# Reviewing a minibinder for a bacterial dehydratase

The site on 3-hydroxyacyl-[acyl-carrier-protein] dehydratase, an enzyme of bacterial fatty acid synthesis, posed a two-part chemical problem. An exposed strand edge offered backbone groups that needed precisely placed hydrogen-bond partners, while the helices and loops beside it formed a largely nonpolar patch that needed a matching shape. A 75-residue minibinder had to meet both with one sheet.

Target sequence: MNWDKEKIKSILPHREPFLFIDEVIEIDGTKKVVAIKNIKDNESFFEGHFPGKPIMPGVLIIEAMAQASIILYYICKPEIAKSHPNYYLGKIKAEFLSPVLPGDKLILETNNVKIIDEAGVVDALAKVGNRIIAKANFVLGIKKSE

Starting binder: GIELEPYDDYVEVRWPDGSIQTFNLDDAVEVEVIRNGKKTTFYWWPFEYKDKYYFLVLKIDEDGEKRASLILLSN

Predicted structure:
Amino acid sequence: MNWDKEKIKSILPHREPFLFIDEVIEIDGTKKVVAIKNIKDNESFFEGHFPGKPIMPGVLIIEAMAQASIILYYICKPEIAKSHPNYYLGKIKAEFLSPVLPGDKLILETNNVKIIDEAGVVDALAKVGNRIIAKANFVLGIKKSE
Amino acid sequence: GIELEPYDDYVEVRWPDGSIQTFNLDDAVEVEVIRNGKKTTFYWWPFEYKDKYYFLVLKIDEDGEKRASLILLSN
Repeated sequence: MNWDKEKIKSILPHREPFLFIDEVIEIDGTKKVVAIKNIKDNESFFEGHFPGKPIMPGVLIIEAMAQASIILYYICKPEIAKSHPNYYLGKIKAEFLSPVLPGDKLILETNNVKIIDEAGVVDALAKVGNRIIAKANFVLGIKKSE
Repeated sequence: GIELEPYDDYVEVRWPDGSIQTFNLDDAVEVEVIRNGKKTTFYWWPFEYKDKYYFLVLKIDEDGEKRASLILLSN
């Protein structure tokens, strides 16, 4: 079952231009969520990065992974997620292996290492086709809105 | 234009209109990146200024050299 952007916006607090998830294409129980961001030719983040050689900034690839991990959290803890809690990123460990270019379909795979009410540990993988772009491990913190 | 100045505990953004914003490392998202066996530390801050959204990024390479950059997110 695929989620469109309206469903994604009902879960994620992020909005354009800070929303980096276009579609959810796979949900495997509570173990994995796979999402997509289509990288347009005219994305603003290509200006200045780099003139004549457009490459998606690594920080934005990590941000996209983090947003996909919130969707994974929702699958695991729907009652808490529906209350629209505050999400925080702890320290992130990442490895960048290949660039993301204009026109790429960025695939964001998020795997549940451990998710509880107040925190999640997620392993994430970014791909374009079969090419591994990036790997990350991070902690997602969850604080109820009160 | 826009001037970016990293200090020990913060990054300063100086806008063309003369206004100054300060971004403390304690408030940043900290990212450790391994590339070809080398570790680089990044700090970043998403923020809004005059109805535009930005990522301020501080890169600290393995030699401790700091480089700040600003990424505009626009509609």

Every structure and binding outcome here was predicted by computer, and none was measured.

At the start, binder E30, E32 and I34 paired their backbones with target I92 and A94. Binder W44, F55 and V57 covered the helix around target V59, and binder L73 lay among target P17, F18, F20, F45 and L60. Each round edited the best design so far, called the incumbent, and was judged against it.

## Round 1: P46A

P46A was predicted to be neutral for binding. Proline rested against target F18, and alanine kept that contact, suggesting that a small nonpolar side chain sufficed without the ring. The edit was not kept.

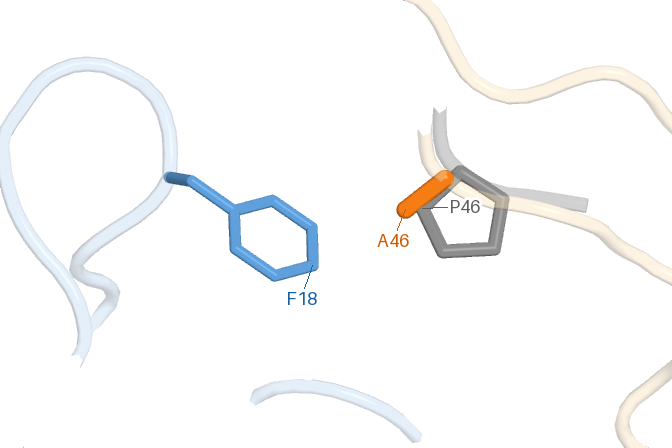
P46A beside target F18, with the old side chain gray, the new one orange and the target blue. Throughout, dashed lines are the polar contacts of just the one model drawn; the text counts only contacts that most of the models share.

## Round 2: F55V

The computed verdict on F55V was essentially unchanged binding. Phenylalanine lay against target F18, V59, L60 and E63, whereas valine only grazed the first three. The ring apparently contributed less than its many neighbors implied. The incumbent stayed.

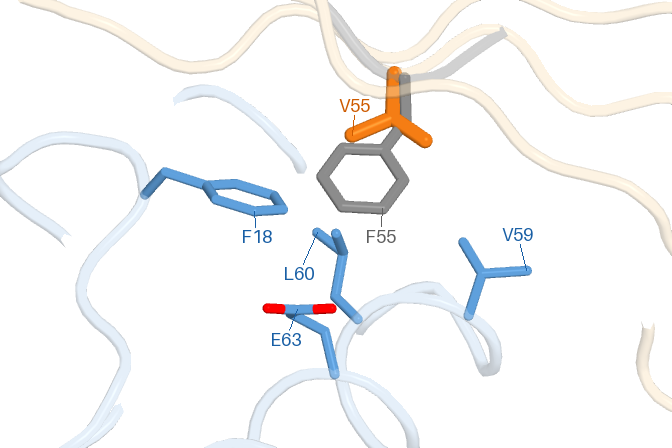
F55V among target F18, V59, L60 and E63.

## Round 3: Y53M

Giving the binder Y53M brought no real change in predicted binding. Tyrosine leaned on target P17, and the flexible, nonpolar methionine reached both P17 and F18. It seemed an adequate cover for this loop, but offered no advantage and was set aside.

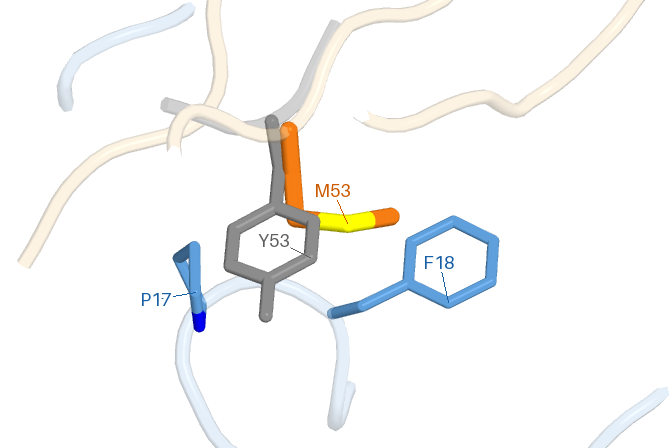
Y53M next to target P17 and F18.

## Round 4: E30Y, P46Y and L73Y

With E30Y, P46Y and L73Y in place, the target was predicted to be engaged far worse than by the incumbent. The variant could not be placed reliably, so its contacts were unknown. Binder E30 had formed a salt bridge with target K91, P46 had touched target F18, and L73 had occupied the nonpolar cluster. Lost charge pairing or crowding by tyrosine could explain the result, but no single edit could be blamed. All were discarded.

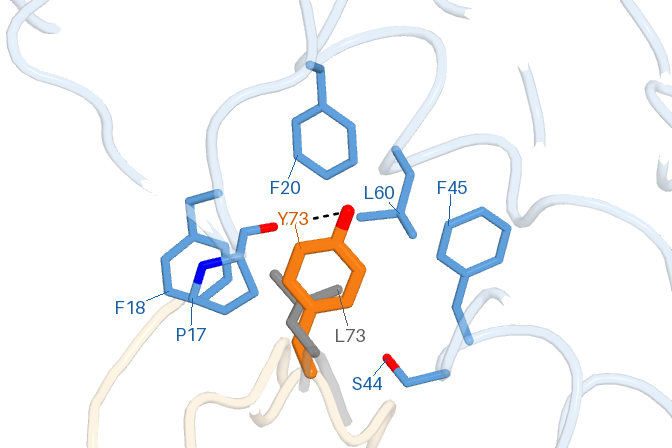
L73Y with target P17, F18, F20, S44, F45 and L60.

## Round 5: I2V

Modelling I2V suggested unchanged binding to the target. Neither residue made a lasting target contact from this binder loop. Elsewhere, binder Y53 picked up target F18, but the incumbent stood.

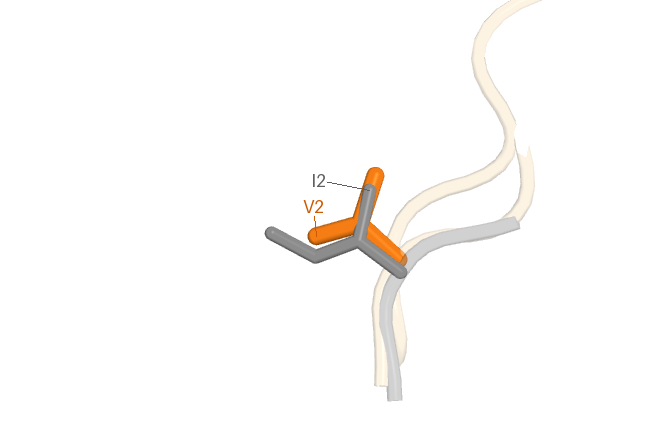
I2V, with no target residue near enough to draw.

## Round 6: V57L

In silico, V57L left the expected affinity about where it was. Valine and leucine both sat against target V59, so the extra carbon appeared to fit without finding a new partner. Valine was retained.

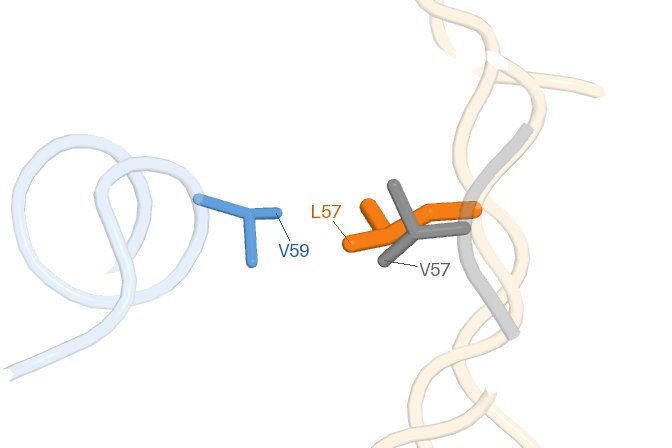
V57L beside target V59.

## Round 7: E30V, E32G and L72R

The combination of E30V, E32G and L72R was predicted to be unfavorable for binding, and it yielded no dependable structure of the complex. Binder E30 and E32 had paired with the target strand, and the L72 backbone had bonded to target S44. Valine could not keep the salt bridge to target K91, and glycine may have loosened the binder strand, though neither effect was separated from that of arginine. The set was dropped.

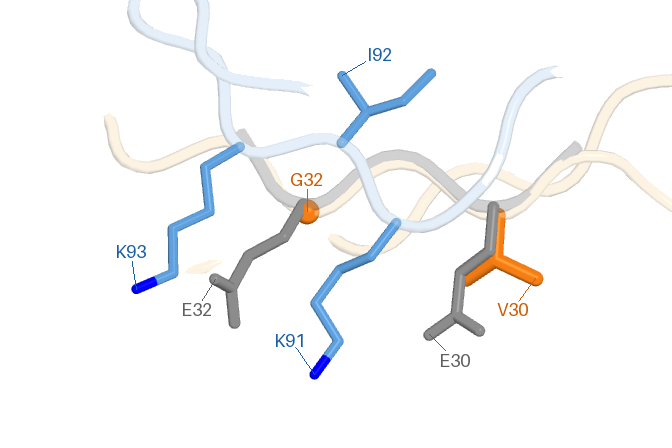
E32G and E30V opposite target K91, I92 and K93.

## Round 8: E32L, R35Q and P46L

The verdict on E32L, R35Q and P46L was reduced predicted binding. Beforehand, binder E32 had made backbone bonds to target I92 and A94, R35 had brushed target F96, and P46 had met target F18. The variant's placement was too uncertain for contacts to explain the loss, and the incumbent remained.

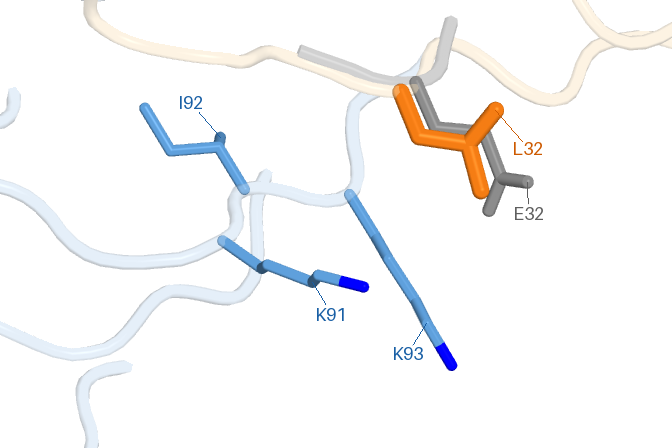
E32L opposite target K91, I92 and K93.

## Round 9: R35Q

When the binder took on R35Q alone, predicted binding hardly moved. Glutamine skimmed target F96 just as arginine had, and it was not adopted. The positive charge looked dispensable, which pointed to E32L, P46L or the combination as the cause of the previous loss.

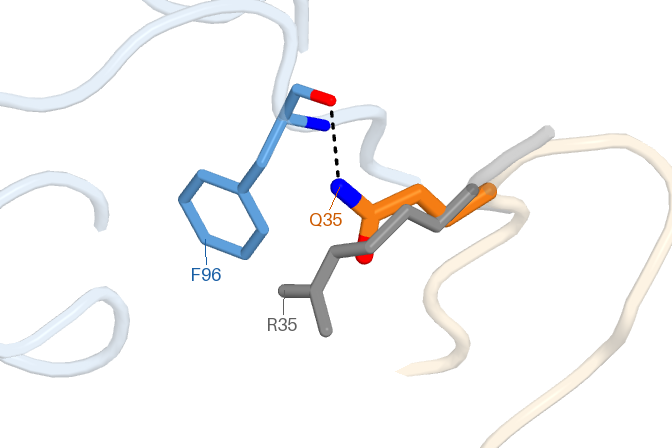
R35Q near target F96.

## Round 10: Y53R

With Y53R in place, modelled binding was weaker than the incumbent's. Tyrosine had covered target P17, while the arginine variant had no trustworthy placement. Since methionine had been tolerated, the likely trouble was a charge beside a nonpolar stretch of loop, more than the missing ring. Tyrosine stayed.

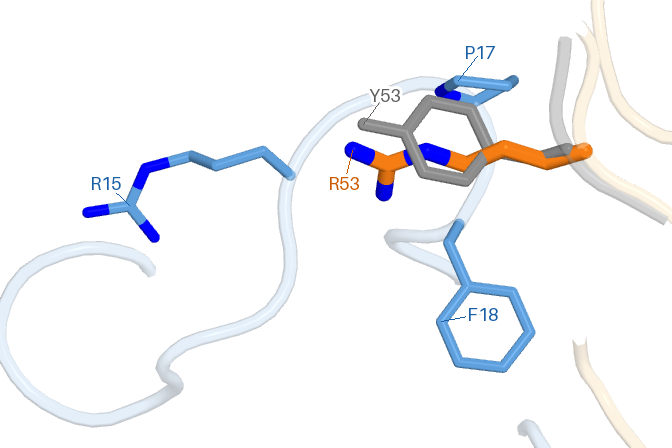
Y53R with target R15, P17 and F18.

## Round 11: V31A

Modelling V31A suggested far better binding to the target. Alanine touched target I92 as valine had, and the differences appeared around it. Binder I34 gained a backbone hydrogen bond with target F96 and a contact with E95, and binder F42 reached target V59. In exchange, binder L72 and S74 lost their backbone bonds to target S44, and L73 lost contact with target F45.

A plausible reading was that valine had propped the strands apart, and the smaller methyl group let their pairing extend. The V31A design became the incumbent.

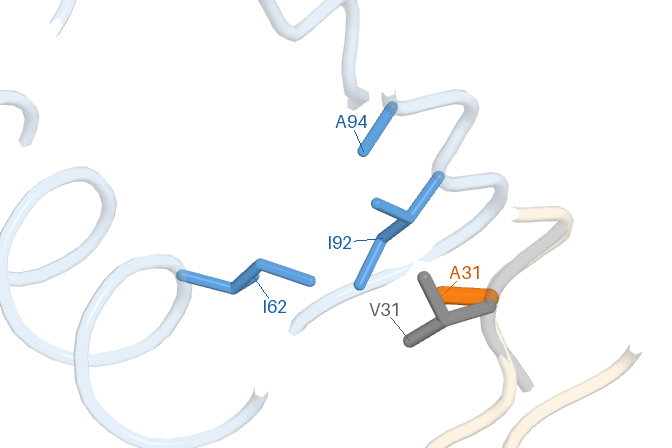
V31A among target I62, I92 and A94.

## Round 12: S69R

In silico, S69R was not expected to alter affinity appreciably. Serine had no steady partner, whereas arginine lay against target H49 and hydrogen-bonded to it. Binder L72 also regained its backbone bond to target S44. The cost of ordering and partly desolvating arginine may have cancelled these gains, and the edit was left behind.

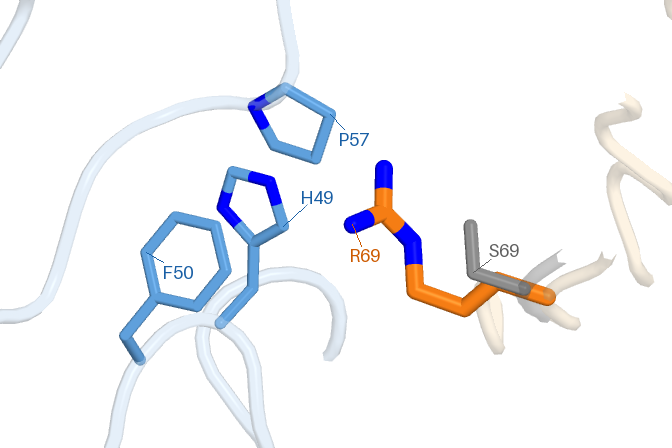
S69R with target H49, F50 and P57.

## Round 13: L72F

L72F was predicted to be favorable for binding. In the incumbent, leucine lay against target S44 and paired its backbone with target F45. Phenylalanine kept the S44 contact and made its backbone bond to S44 instead. Nearby, binder I71 reached target L60, L73 recovered target F45, and S74 traded contact with target P17 for a backbone bond to target S44.

The larger side chain may have helped by seating its neighbors more snugly in the nonpolar patch. L72F joined V31A in the incumbent.

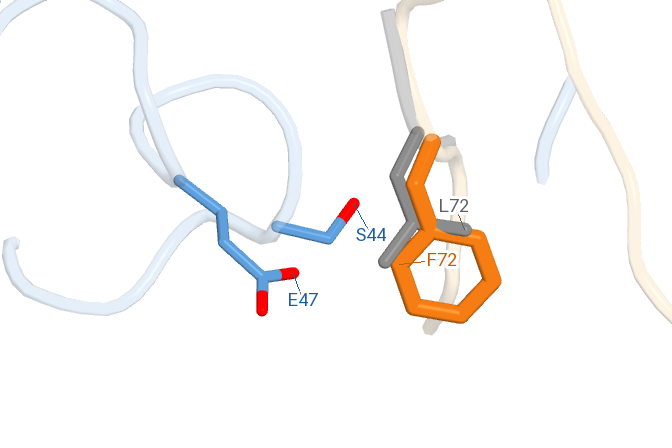
L72F beside target S44 and E47.

## Round 14: F47L, F55P and L73R

The computed verdict on F47L, F55P and L73R was greatly reduced binding, with no credible bound arrangement. Binder F47 had only grazed target F18, but F55 had contacted target F18, L60 and E63, and L73 had filled the nonpolar cluster. Proline removes a backbone hydrogen-bond donor from a strand, and arginine is costly to bury. Either could have done the damage, although the edits were not tested apart. None was kept.

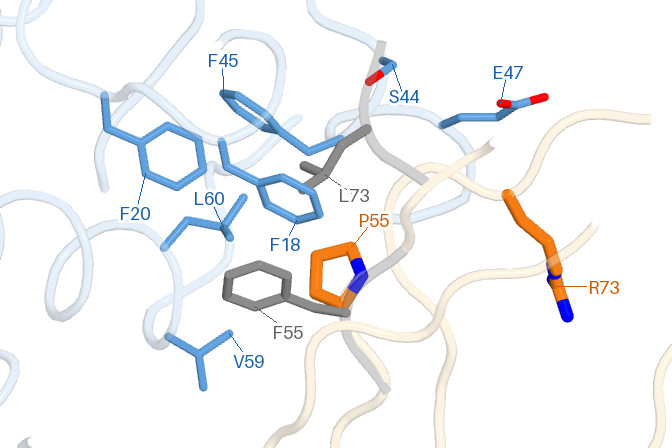
L73R and F55P laid onto the earlier design's pose, with target F18, F20, F45, V59 and L60 among the residues drawn.

## Round 15: I34T

Introducing I34T produced about the same predicted binding. Threonine, also branched at its beta carbon and suited to strands, preserved the backbone bonds to target A94 and F96. Contact with target E95 disappeared, as did the packing and salt bridge between binder E30 and target K91. This suggested that backbone pairing mattered more here than those side-chain contacts. The incumbent kept isoleucine.

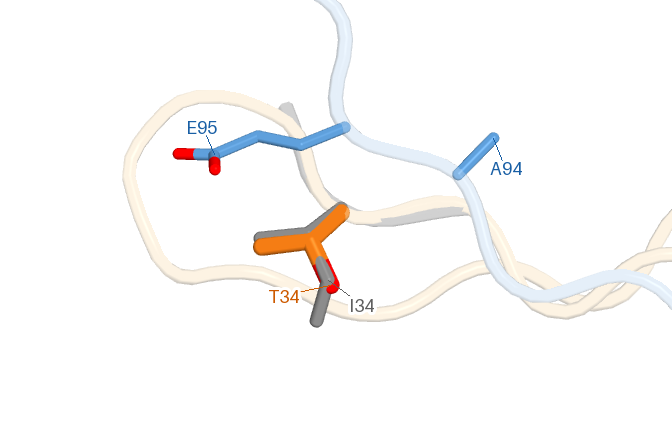
I34T opposite target A94 and E95.

## Round 16: R35Q, F55V and S74G

With R35Q, F55V and S74G in place, the target was predicted to be engaged better than by the incumbent. Binder Q35 settled onto target F96, which arginine had only brushed. Binder V55 gave up the ring's packing for light contact with target F18, V59 and L60. Binder G74 lost serine's backbone bond to target S44 and just skimmed that residue and P17, while the backbone bond of binder F72 moved from target S44 to F45.

R35Q and F55V had each been neutral in the starting design, but S74G was never tried alone and the background had since changed. The gain therefore belonged to the set, and all three edits were carried forward.

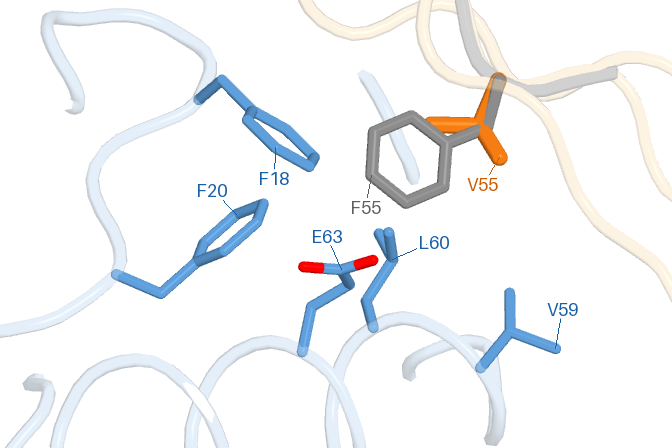
F55V among target F18, F20, V59, L60 and E63.

## The design with V31A, R35Q, F55V, L72F and S74G

The round 16 design was the best overall. It was predicted to bind far better than the start, and its interface was modelled with confidence.

Final binder: GIELEPYDDYVEVRWPDGSIQTFNLDDAVEAEVIQNGKKTTFYWWPFEYKDKYYVLVLKIDEDGEKRASLIFLGN

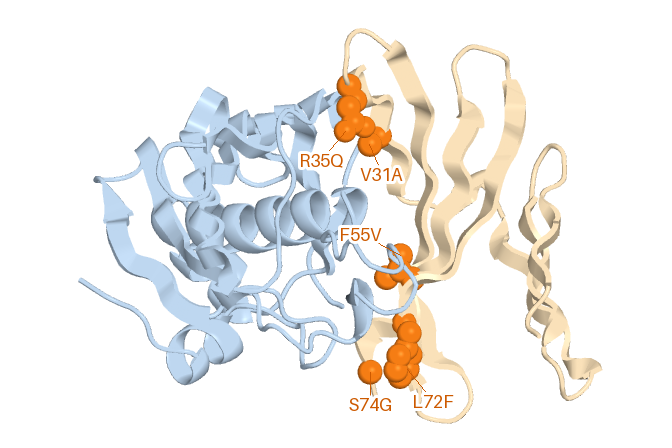
The whole final complex, with the target pale blue, the binder pale orange and the side chains that differ from the start as orange spheres.

## What this target wants from a binder

The predictions favored an edge strand, binder residues 30 to 34, paired through its backbone with target I92, A94 and F96. Alanine at binder position 31, facing target I92, gave the largest single-edit gain. On either side, binder V29 covered target L89, and V33 and Q35 covered target F96.

Across the nonpolar patch, they favored hydrophobic side chains: binder F42, W44 and V57 over target V59, with W44 also hydrogen-bonding to target E63, and binder I71 and L73 against target F45 and L60. Phenylalanine was preferred to leucine at binder position 72. Other binder positions allowed a choice, with proline or alanine at 46, tyrosine or methionine at 53, phenylalanine or valine at 55, and valine or leucine at 57.

The clearest thing to avoid was arginine at binder position 53. Combined edits raised less certain warnings against tyrosine or arginine at 73, bulky residues at 46, proline at 55, and replacing the glutamates at 30 and 32. An added contact alone did not raise predicted affinity, and each improvement came with a shift in the backbone hydrogen bonds between binder and target.